The target was bacterial arsenate reductase.

Target sequence: MSPCTIYHNPQCSTSRNALALMRERGVEPQIIEYLKTPPDRATLQSLIAASGRPVSDFVRRKEALFDELNLGGESVTDAERLDALAAHPRLLERPIVVTERGTRLGRPVDAVLDILPPTAA

Starting binder: QNFLNYLSPDELKFYGFQEFLKAMKKLKKIMKKEDFEELERMEKEVEEKLKKLKEEGAPEDYIESIENQLAMVRRYMREYRERERRRHQ

Predicted complex (target, then binder):
């Protein structure tokens, strides 16, 4: 049995919606509240690589730290973005969902369907 | 709170994501052309409502939940179109 995981913020509607979608498909994941139990840099790098999305998609642009650290600059490297994510967990975009079928950033939330089993019924 | 007083009956169907998933599960079982046409109507109505909600400064968490419902509607519409394309090859 492969463990399924959601990197979750319960105060975020998209994170809650992704969890509800997983449960509707019969998947009860391990819930990692990344603000309380932050993933380390190596874990972040692996999750982002497995998702197939650029590192910049995982950096929340609405956080004040995004502007303070100039993370939107064209000369900013992915290594610098990963350093910032590891140092400041509130910068991390959520949810990140992992199943035996792959890894997805749940934005838009329907992307999670790509890695869930078909509807059980 | 007073937020629920601003929702029409049709908007109440889409307020809760879990209730939305239950409704969509019933439709997904066997989707016919009439169901797809209803999804097209739903897509347009939600798009118009999202535009108005953003202009009015509605709570961001509410906007995100409605955006998530729209993403699911569009996903099911794409799946129907893919199935129909394979049927007609």
């Amino acid at each position: 049995m492969s463990p399924c995981t959601i990197y979750h913020n319960p105060q975020c509607s998209t994170s809650r919606n992704a969890l509800a979608l997983m449960r509707e498909r019969g998947v009860e994941p391990q819930i990692i509240e990344y603000l309380k139990t932050p993933p380390d840099r190596a874990t972040l790098q692996s999750l982002i690589a497995a998702s197939g999305r650029p590192v910049s998609d995982f950096v929340r642009r609405k956080e004040a730290l995004f502007d303070e650290l100039n993370l939107g600059g064209e000369s900013v490297t992915d290594a610098e973005r990963l350093d910032a994510l590891a140092a400041h967990p509130r910068l991390l975009e959520r949810p990140i969902v992992v199943t035996e079928r792959g890894t997805r950033l749940g934005r838009p939330v329907d992307a999670v369907l790509d890695i869930l089993p078909p509807t059980a019924a | 709170q007073n937020f629920l007083n601003y929702l029409s009956p049709d908007e109440l169907k889409f307020y809760g994501f879990q209730e939305f998933l239950k409704a969509m599960k019933k439709l997904k079982k066997i989707m016919k052309k009439e169901d797809f046409e209803e999804l097209e109507r739903m897509e347009k109505e939600v798009e118009e409502k999202l535009k108005k909600l953003k202009e009015e400064g509605a709570p961001e968490d509410y906007i995100e939940s409605i955006e998530n419902q729209l993403a699911m509607v569009r996903r099911y519409m794409r799946e129907y179109r893919e199935r129909e394309r394979r049927r007609h090859q």

All structures and outcomes were computed rather than measured, with each effect judged by comparing predicted interfaces.

## Trial 1: Position 61

Modeling suggested that, upon Asp61→Leu, the binder lost affinity for the target. On binder helix 3, Asp61 had formed a salt bridge with target Arg16 and side-chain hydrogen bonds with target Ser13. Leucine kept the packing and a backbone hydrogen bond at Ser13, but its nonpolar side chain could not replace the rest, which probably explained the decline. Binder Glu64 also lost its hydrogen bond to target Thr14.

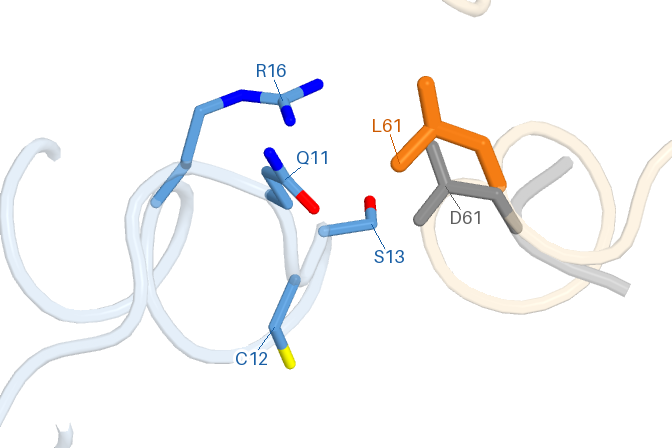
Asp61→Leu beside target Ser13 and Arg16, with the old side chain gray, the new one orange and target residues blue. These views use one predicted model apiece and draw its polar contacts as dashes; the discussion ignores those that don't recur across predictions.

## Trial 2: Position 64

Introducing Glu64→Thr brought a large decline in predicted binding. This helix 3 glutamate had hydrogen-bonded to target Ser13 and Thr14 and paired with target Arg107. The variant could not be placed reliably on the target, so its contacts were unknown. Threonine, short and uncharged, was presumably unable to maintain that network.

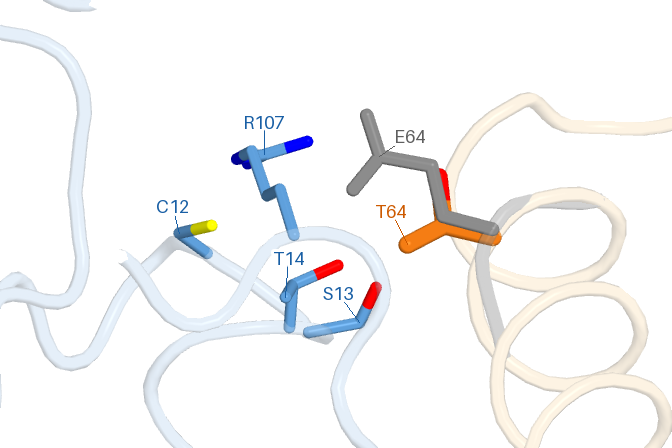
Glu64→Thr laid onto the earlier pose, near target Ser13, Thr14 and Arg107.

## Trial 3: Positions 28 and 65

The prediction for Lys28→Arg + Ser65→Asp was a much worse binder. Position 28, on helix 1, still held a positive charge near target Arg25. On helix 3, Ser65 had only grazed target Ser13 and Asn17. Aspartate gained a hydrogen bond to Ser13, but binder Asp61 lost packing and hydrogen bonding there. The acids may have competed for that serine, although neither mutation was tested alone.

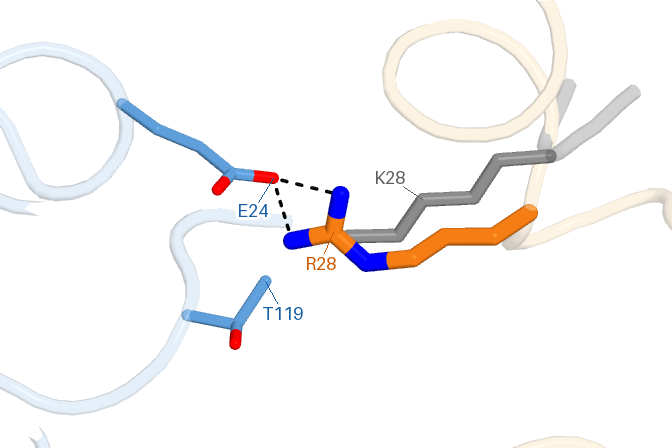
Lys28→Arg near target Glu24 and Thr119, with the old binder laid onto the new pose.

## Trial 4: Position 65

Modeling suggested that Ser65→Phe cost the binder much of its affinity. The serine had sat lightly against target Ser13 and Asn17, and no dependable complex emerged with phenylalanine. The ring may have been too bulky for this polar spot. A need for a small, neutral residue would also fit the aspartate result.

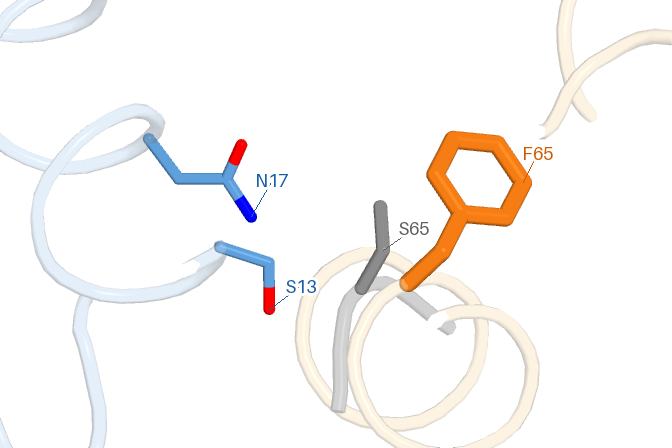
Ser65→Phe laid onto the earlier pose, beside target Ser13 and Asn17.

## Trial 5: Position 72

With Met72→Gln came a steep fall in predicted binding. From helix 3, methionine had rested against target Leu21, Val109, Asp110 and Leu113, a mostly hydrophobic patch. The variant's placement was uncertain. Glutamine has similar reach, so the likely problem was the cost of burying its polar amide among those side chains.

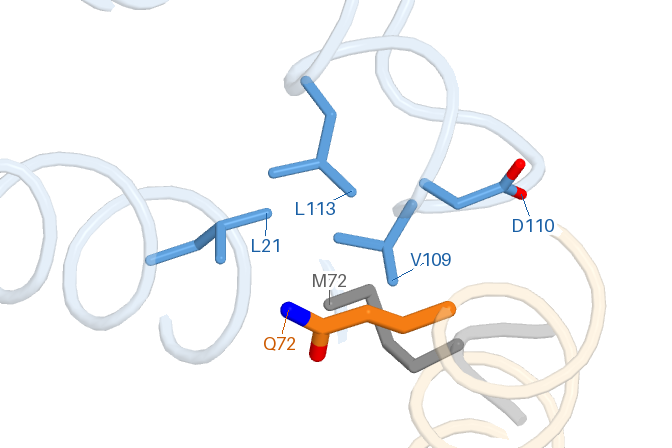
Met72→Gln laid onto the earlier pose, among target Leu21, Val109, Asp110 and Leu113.

## Trial 6: Position 75

Arg75→Lys was predicted to make a far weaker binder. The helix 3 arginine had formed salt bridges with target Asp110 and Asp114 and a hydrogen bond to the Asp110 backbone. Lysine still lay against target Asp110 and Leu113 but made none of those polar contacts, and packing shifted elsewhere, with binder Met72 leaving target Val109. Positive charge alone seemed insufficient, probably because arginine's broad guanidinium group can engage several acceptors at once.

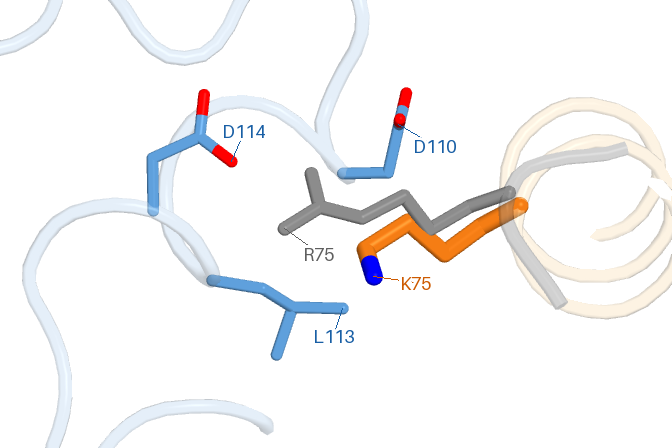
Arg75→Lys beside target Asp110, Leu113 and Asp114.

## Trial 7: Positions 66 and 81

Modeling suggested that, upon Ile66→Val + Arg81→Glu, the binder gained affinity, and this variant replaced the starting sequence as the working design. Neither helix 3 position touched the target consistently, before or after. Binder Asn68 gained a hydrogen bond to the backbone of target Val109, perhaps through a small adjustment of the helix. The contacts did not reveal which mutation mattered.

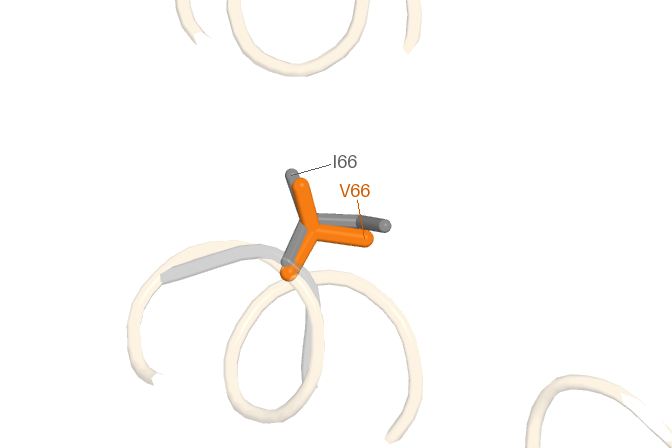
Ile66→Val, with no target residue close enough to be drawn.

## Trial 8: Position 55

Introducing Glu55→Lys produced essentially no shift in predicted binding. Neither side chain at this helix 2 position made lasting contact with the target, which probably explained why the charge reversal was tolerated. The mutation was not kept.

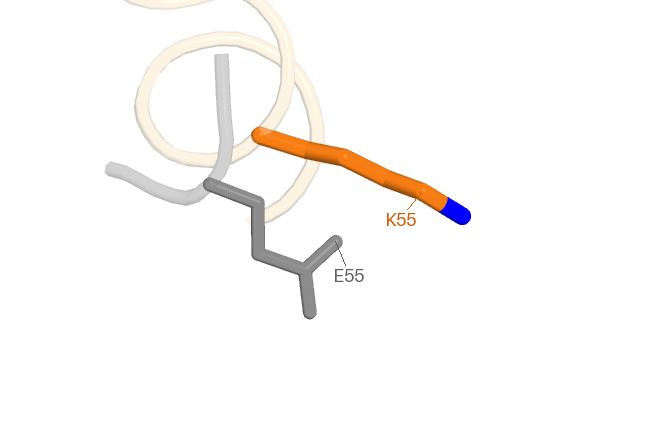
Glu55→Lys, with no target residue near enough to appear.

## Trial 9: Positions 13 and 75

For Lys13→Pro + Arg75→Asp, the computed verdict was a far worse binder. Lys13, on helix 1, had lacked a regular target partner, whereas Arg75 had bridged target Asp110 and Asp114. The variant found no reliable binding position. Aspartate would be expected to repel those acids, and proline may also have distorted helix 1, but the effects could not be separated.

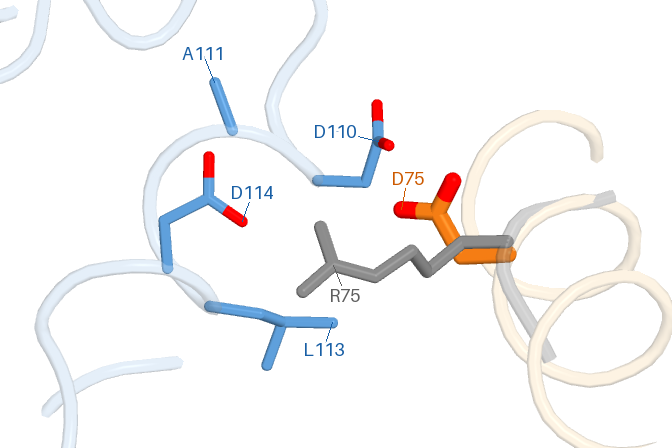
Arg75→Asp laid onto the earlier pose, near target Asp110, Leu113 and Asp114.

## Trial 10: Positions 64 and 75

Modeling indicated a large loss of affinity upon Glu64→Met + Arg75→Gln. In the working design, Glu64 had hydrogen-bonded to target Thr14 and paired with target Lys62 and Arg107, while Arg75 held the target's aspartates. The new complex was too uncertain to interpret, but neutral side chains could not have supplied those salt bridges, a likely reason for the loss.

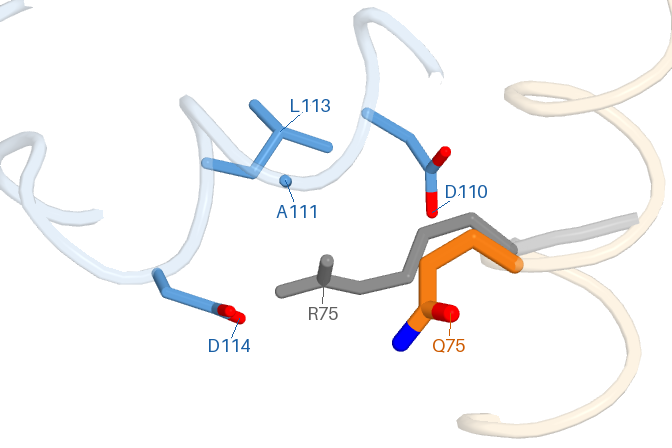
Arg75→Gln laid onto the earlier pose, near target Asp110, Leu113 and Asp114.

## Trial 11: Positions 68 and 72

Introducing Asn68→Ile + Met72→Val gave a sharp decline in predicted binding. Asn68, on helix 3, had hydrogen-bonded to target Thr14, Asn17 and the Val109 backbone, and Met72 had covered the adjacent hydrophobic patch. No trustworthy arrangement emerged for the variant. Isoleucine's inability to form side-chain hydrogen bonds and valine's shorter reach could each have contributed.

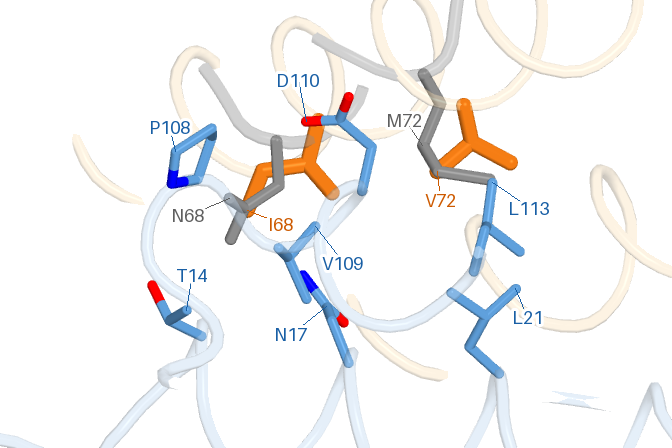
Asn68→Ile + Met72→Val near target Thr14, Asn17, Leu21, Val109 and Leu113.

## Trial 12: Positions 17 and 68

Phe17→Met + Asn68→Leu came out as a much weaker binder in the predictions. Phe17, on helix 1, had leaned against target Asn17 and Val109, both also partners of binder Asn68. The new contacts could not be established. Losing the asparagine's hydrogen bonds was again a plausible cause, though position 68 was never changed alone.

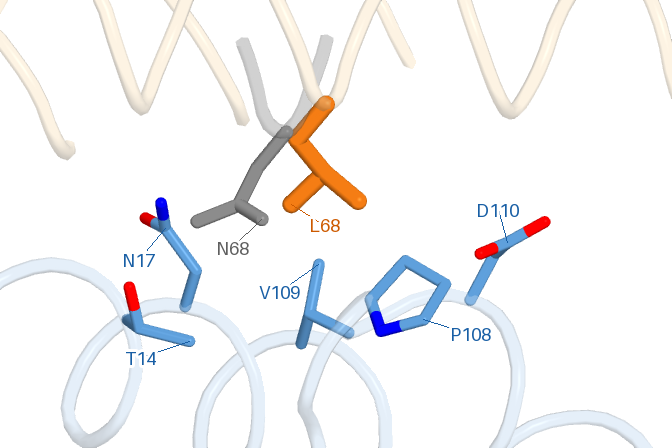
Asn68→Leu near target Thr14, Asn17 and Val109.

## Trial 13: Positions 17 and 71

Modeling suggested that, upon Phe17→Tyr + Ala71→Asp, affinity fell greatly. Tyrosine stayed against target Asn17 but exchanged target Val109 for Ala20. On helix 3, Ala71 had only brushed target Pro108 and Asp110, and aspartate put a negative charge beside the latter. Binder Asn68 also lost its bond to the target Val109 backbone. Repulsion was a reasonable explanation, but the tyrosine could not be ruled out.

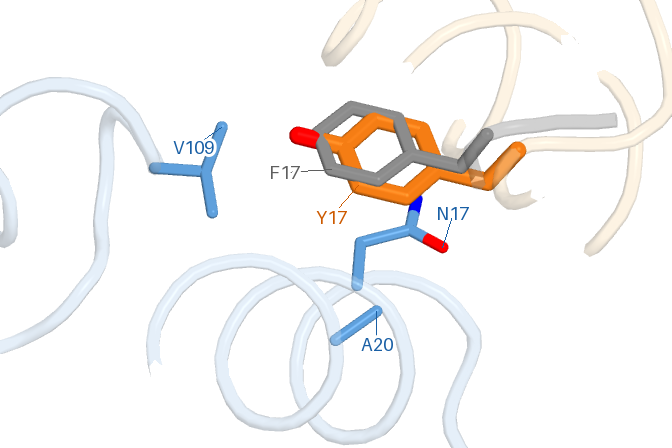
Phe17→Tyr beside target Asn17, Ala20 and Val109.

## Trial 14: Position 22

Introducing Lys22→Glu left predicted binding about where it was. This helix 1 position had no persistent target contact with either residue, so its charge apparently mattered little. The working design stayed unchanged.

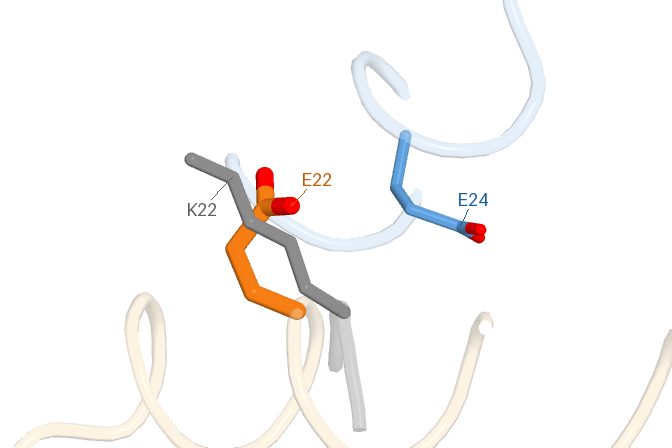
Lys22→Glu with target Glu24.

## Trial 15: Position 64

The prediction for Glu64→Asp was a worse binder. Aspartate preserved the salt bridge to target Arg107 but lost the one to target Lys62, along with the hydrogen bond to target Thr14. Binder Glu60 picked up packing against Lys62. Together with the larger loss for threonine, this suggested that position 64 needed both glutamate's charge and its length.

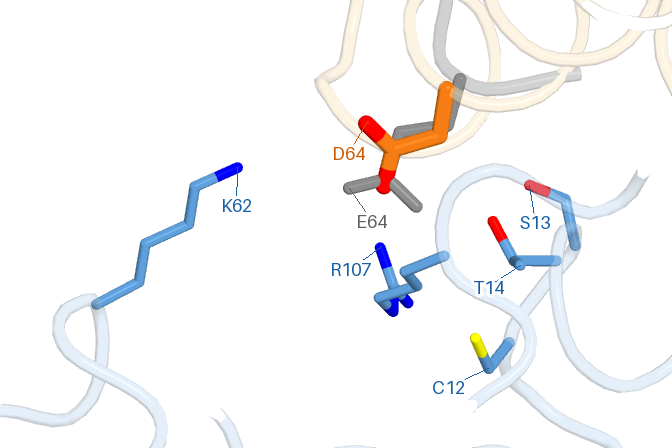
Glu64→Asp near target Thr14, Lys62 and Arg107.

## Trial 16: Position 79

Modeling suggested that the binder gained affinity upon Glu79→Arg, and the mutation joined the working design. The helix 3 glutamate had made no stable target contact, and arginine sat near target Arg25, a like-charge pairing that did not explain the gain. The benefit may have been indirect, since binder Tyr15 now packed against target Ser13 and binder Ala71 against target Pro108.

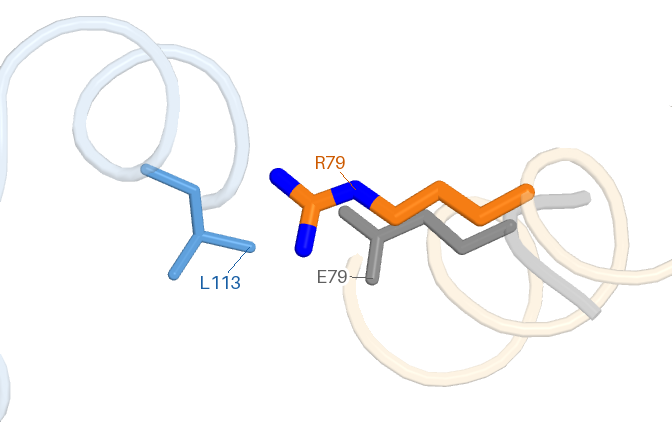
Glu79→Arg beside target Leu113.

## Trial 17: Position 17

Introducing Phe17→Val improved predicted binding, and the mutation was kept. Valine gave up the ring's contacts with target Asn17 and Val109 and settled against target Arg16. Binder Phe20 now met target Asn17, while binder Lys13 traded a backbone hydrogen bond to Arg16 for packing there and a hydrogen bond to target Gln11. Contacts from binder Tyr15 to target Ser13 and from binder Leu21 to target Leu21 disappeared. The smaller side chain may have let helix 1 seat more favorably.

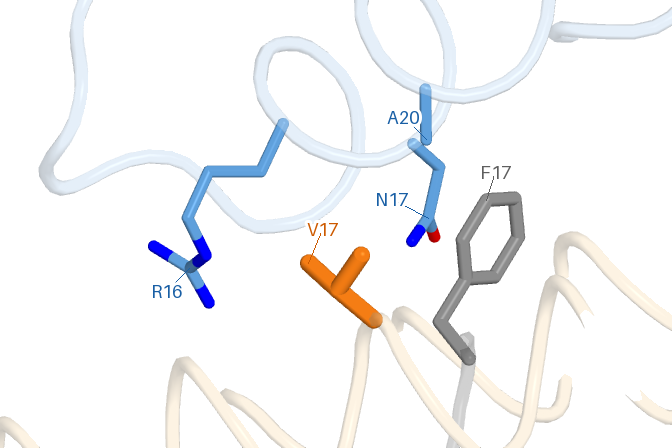
Phe17→Val near target Arg16, Asn17 and Ala20, with the old binder laid onto the new pose.

## The final design

The best design carried Phe17→Val + Ile66→Val + Glu79→Arg + Arg81→Glu. It was predicted to bind far better than the starting binder, with a confidently modeled interface.

Final binder: QNFLNYLSPDELKFYGVQEFLKAMKKLKKIMKKEDFEELERMEKEVEEKLKKLKEEGAPEDYIESVENQLAMVRRYMRRYEERERRRHQ

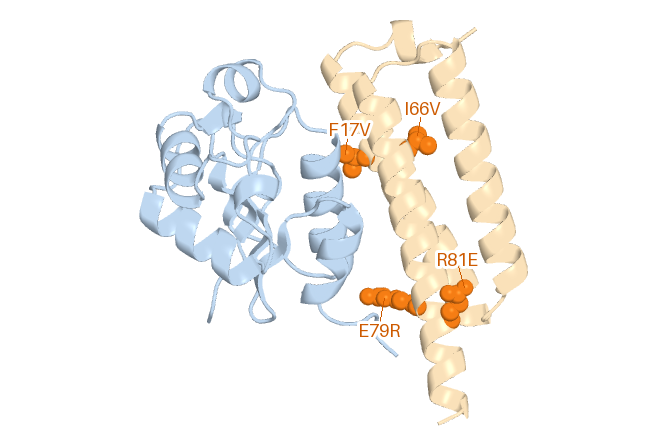
The final complex, with the target pale blue, the binder pale orange and the side chains that differ from the start as orange spheres.

## What the predictions favored

Binder helix 3 carried most of the interface. At one end, the predictions favored acids: Asp61 facing target Ser13 and Arg16, and the longer Glu64 reaching target Thr14 and Arg107. In the middle, they favored a small Ser65, a hydrophobic Met72 against target Leu21, Val109 and Leu113, and probably a hydrogen-bonding Asn68 beside target Thr14 and Asn17. Farther along, they favored arginine at position 75 for target Asp110 and Asp114, with binder Arg78 also pairing with Asp110. Arginine at position 79 helped for less obvious reasons, as did the Val66 and Glu81 pair. On helix 1, compact valine was preferred to phenylalanine at position 17.

The predictions argued against removing the acids at binder positions 61 and 64, shortening Glu64, adding bulk at 65, making 72 polar, or replacing Arg75 even with lysine. Hydrophobic residues at 68 and acids at 65 or 71 also looked unfavorable, though that evidence came only from paired mutations.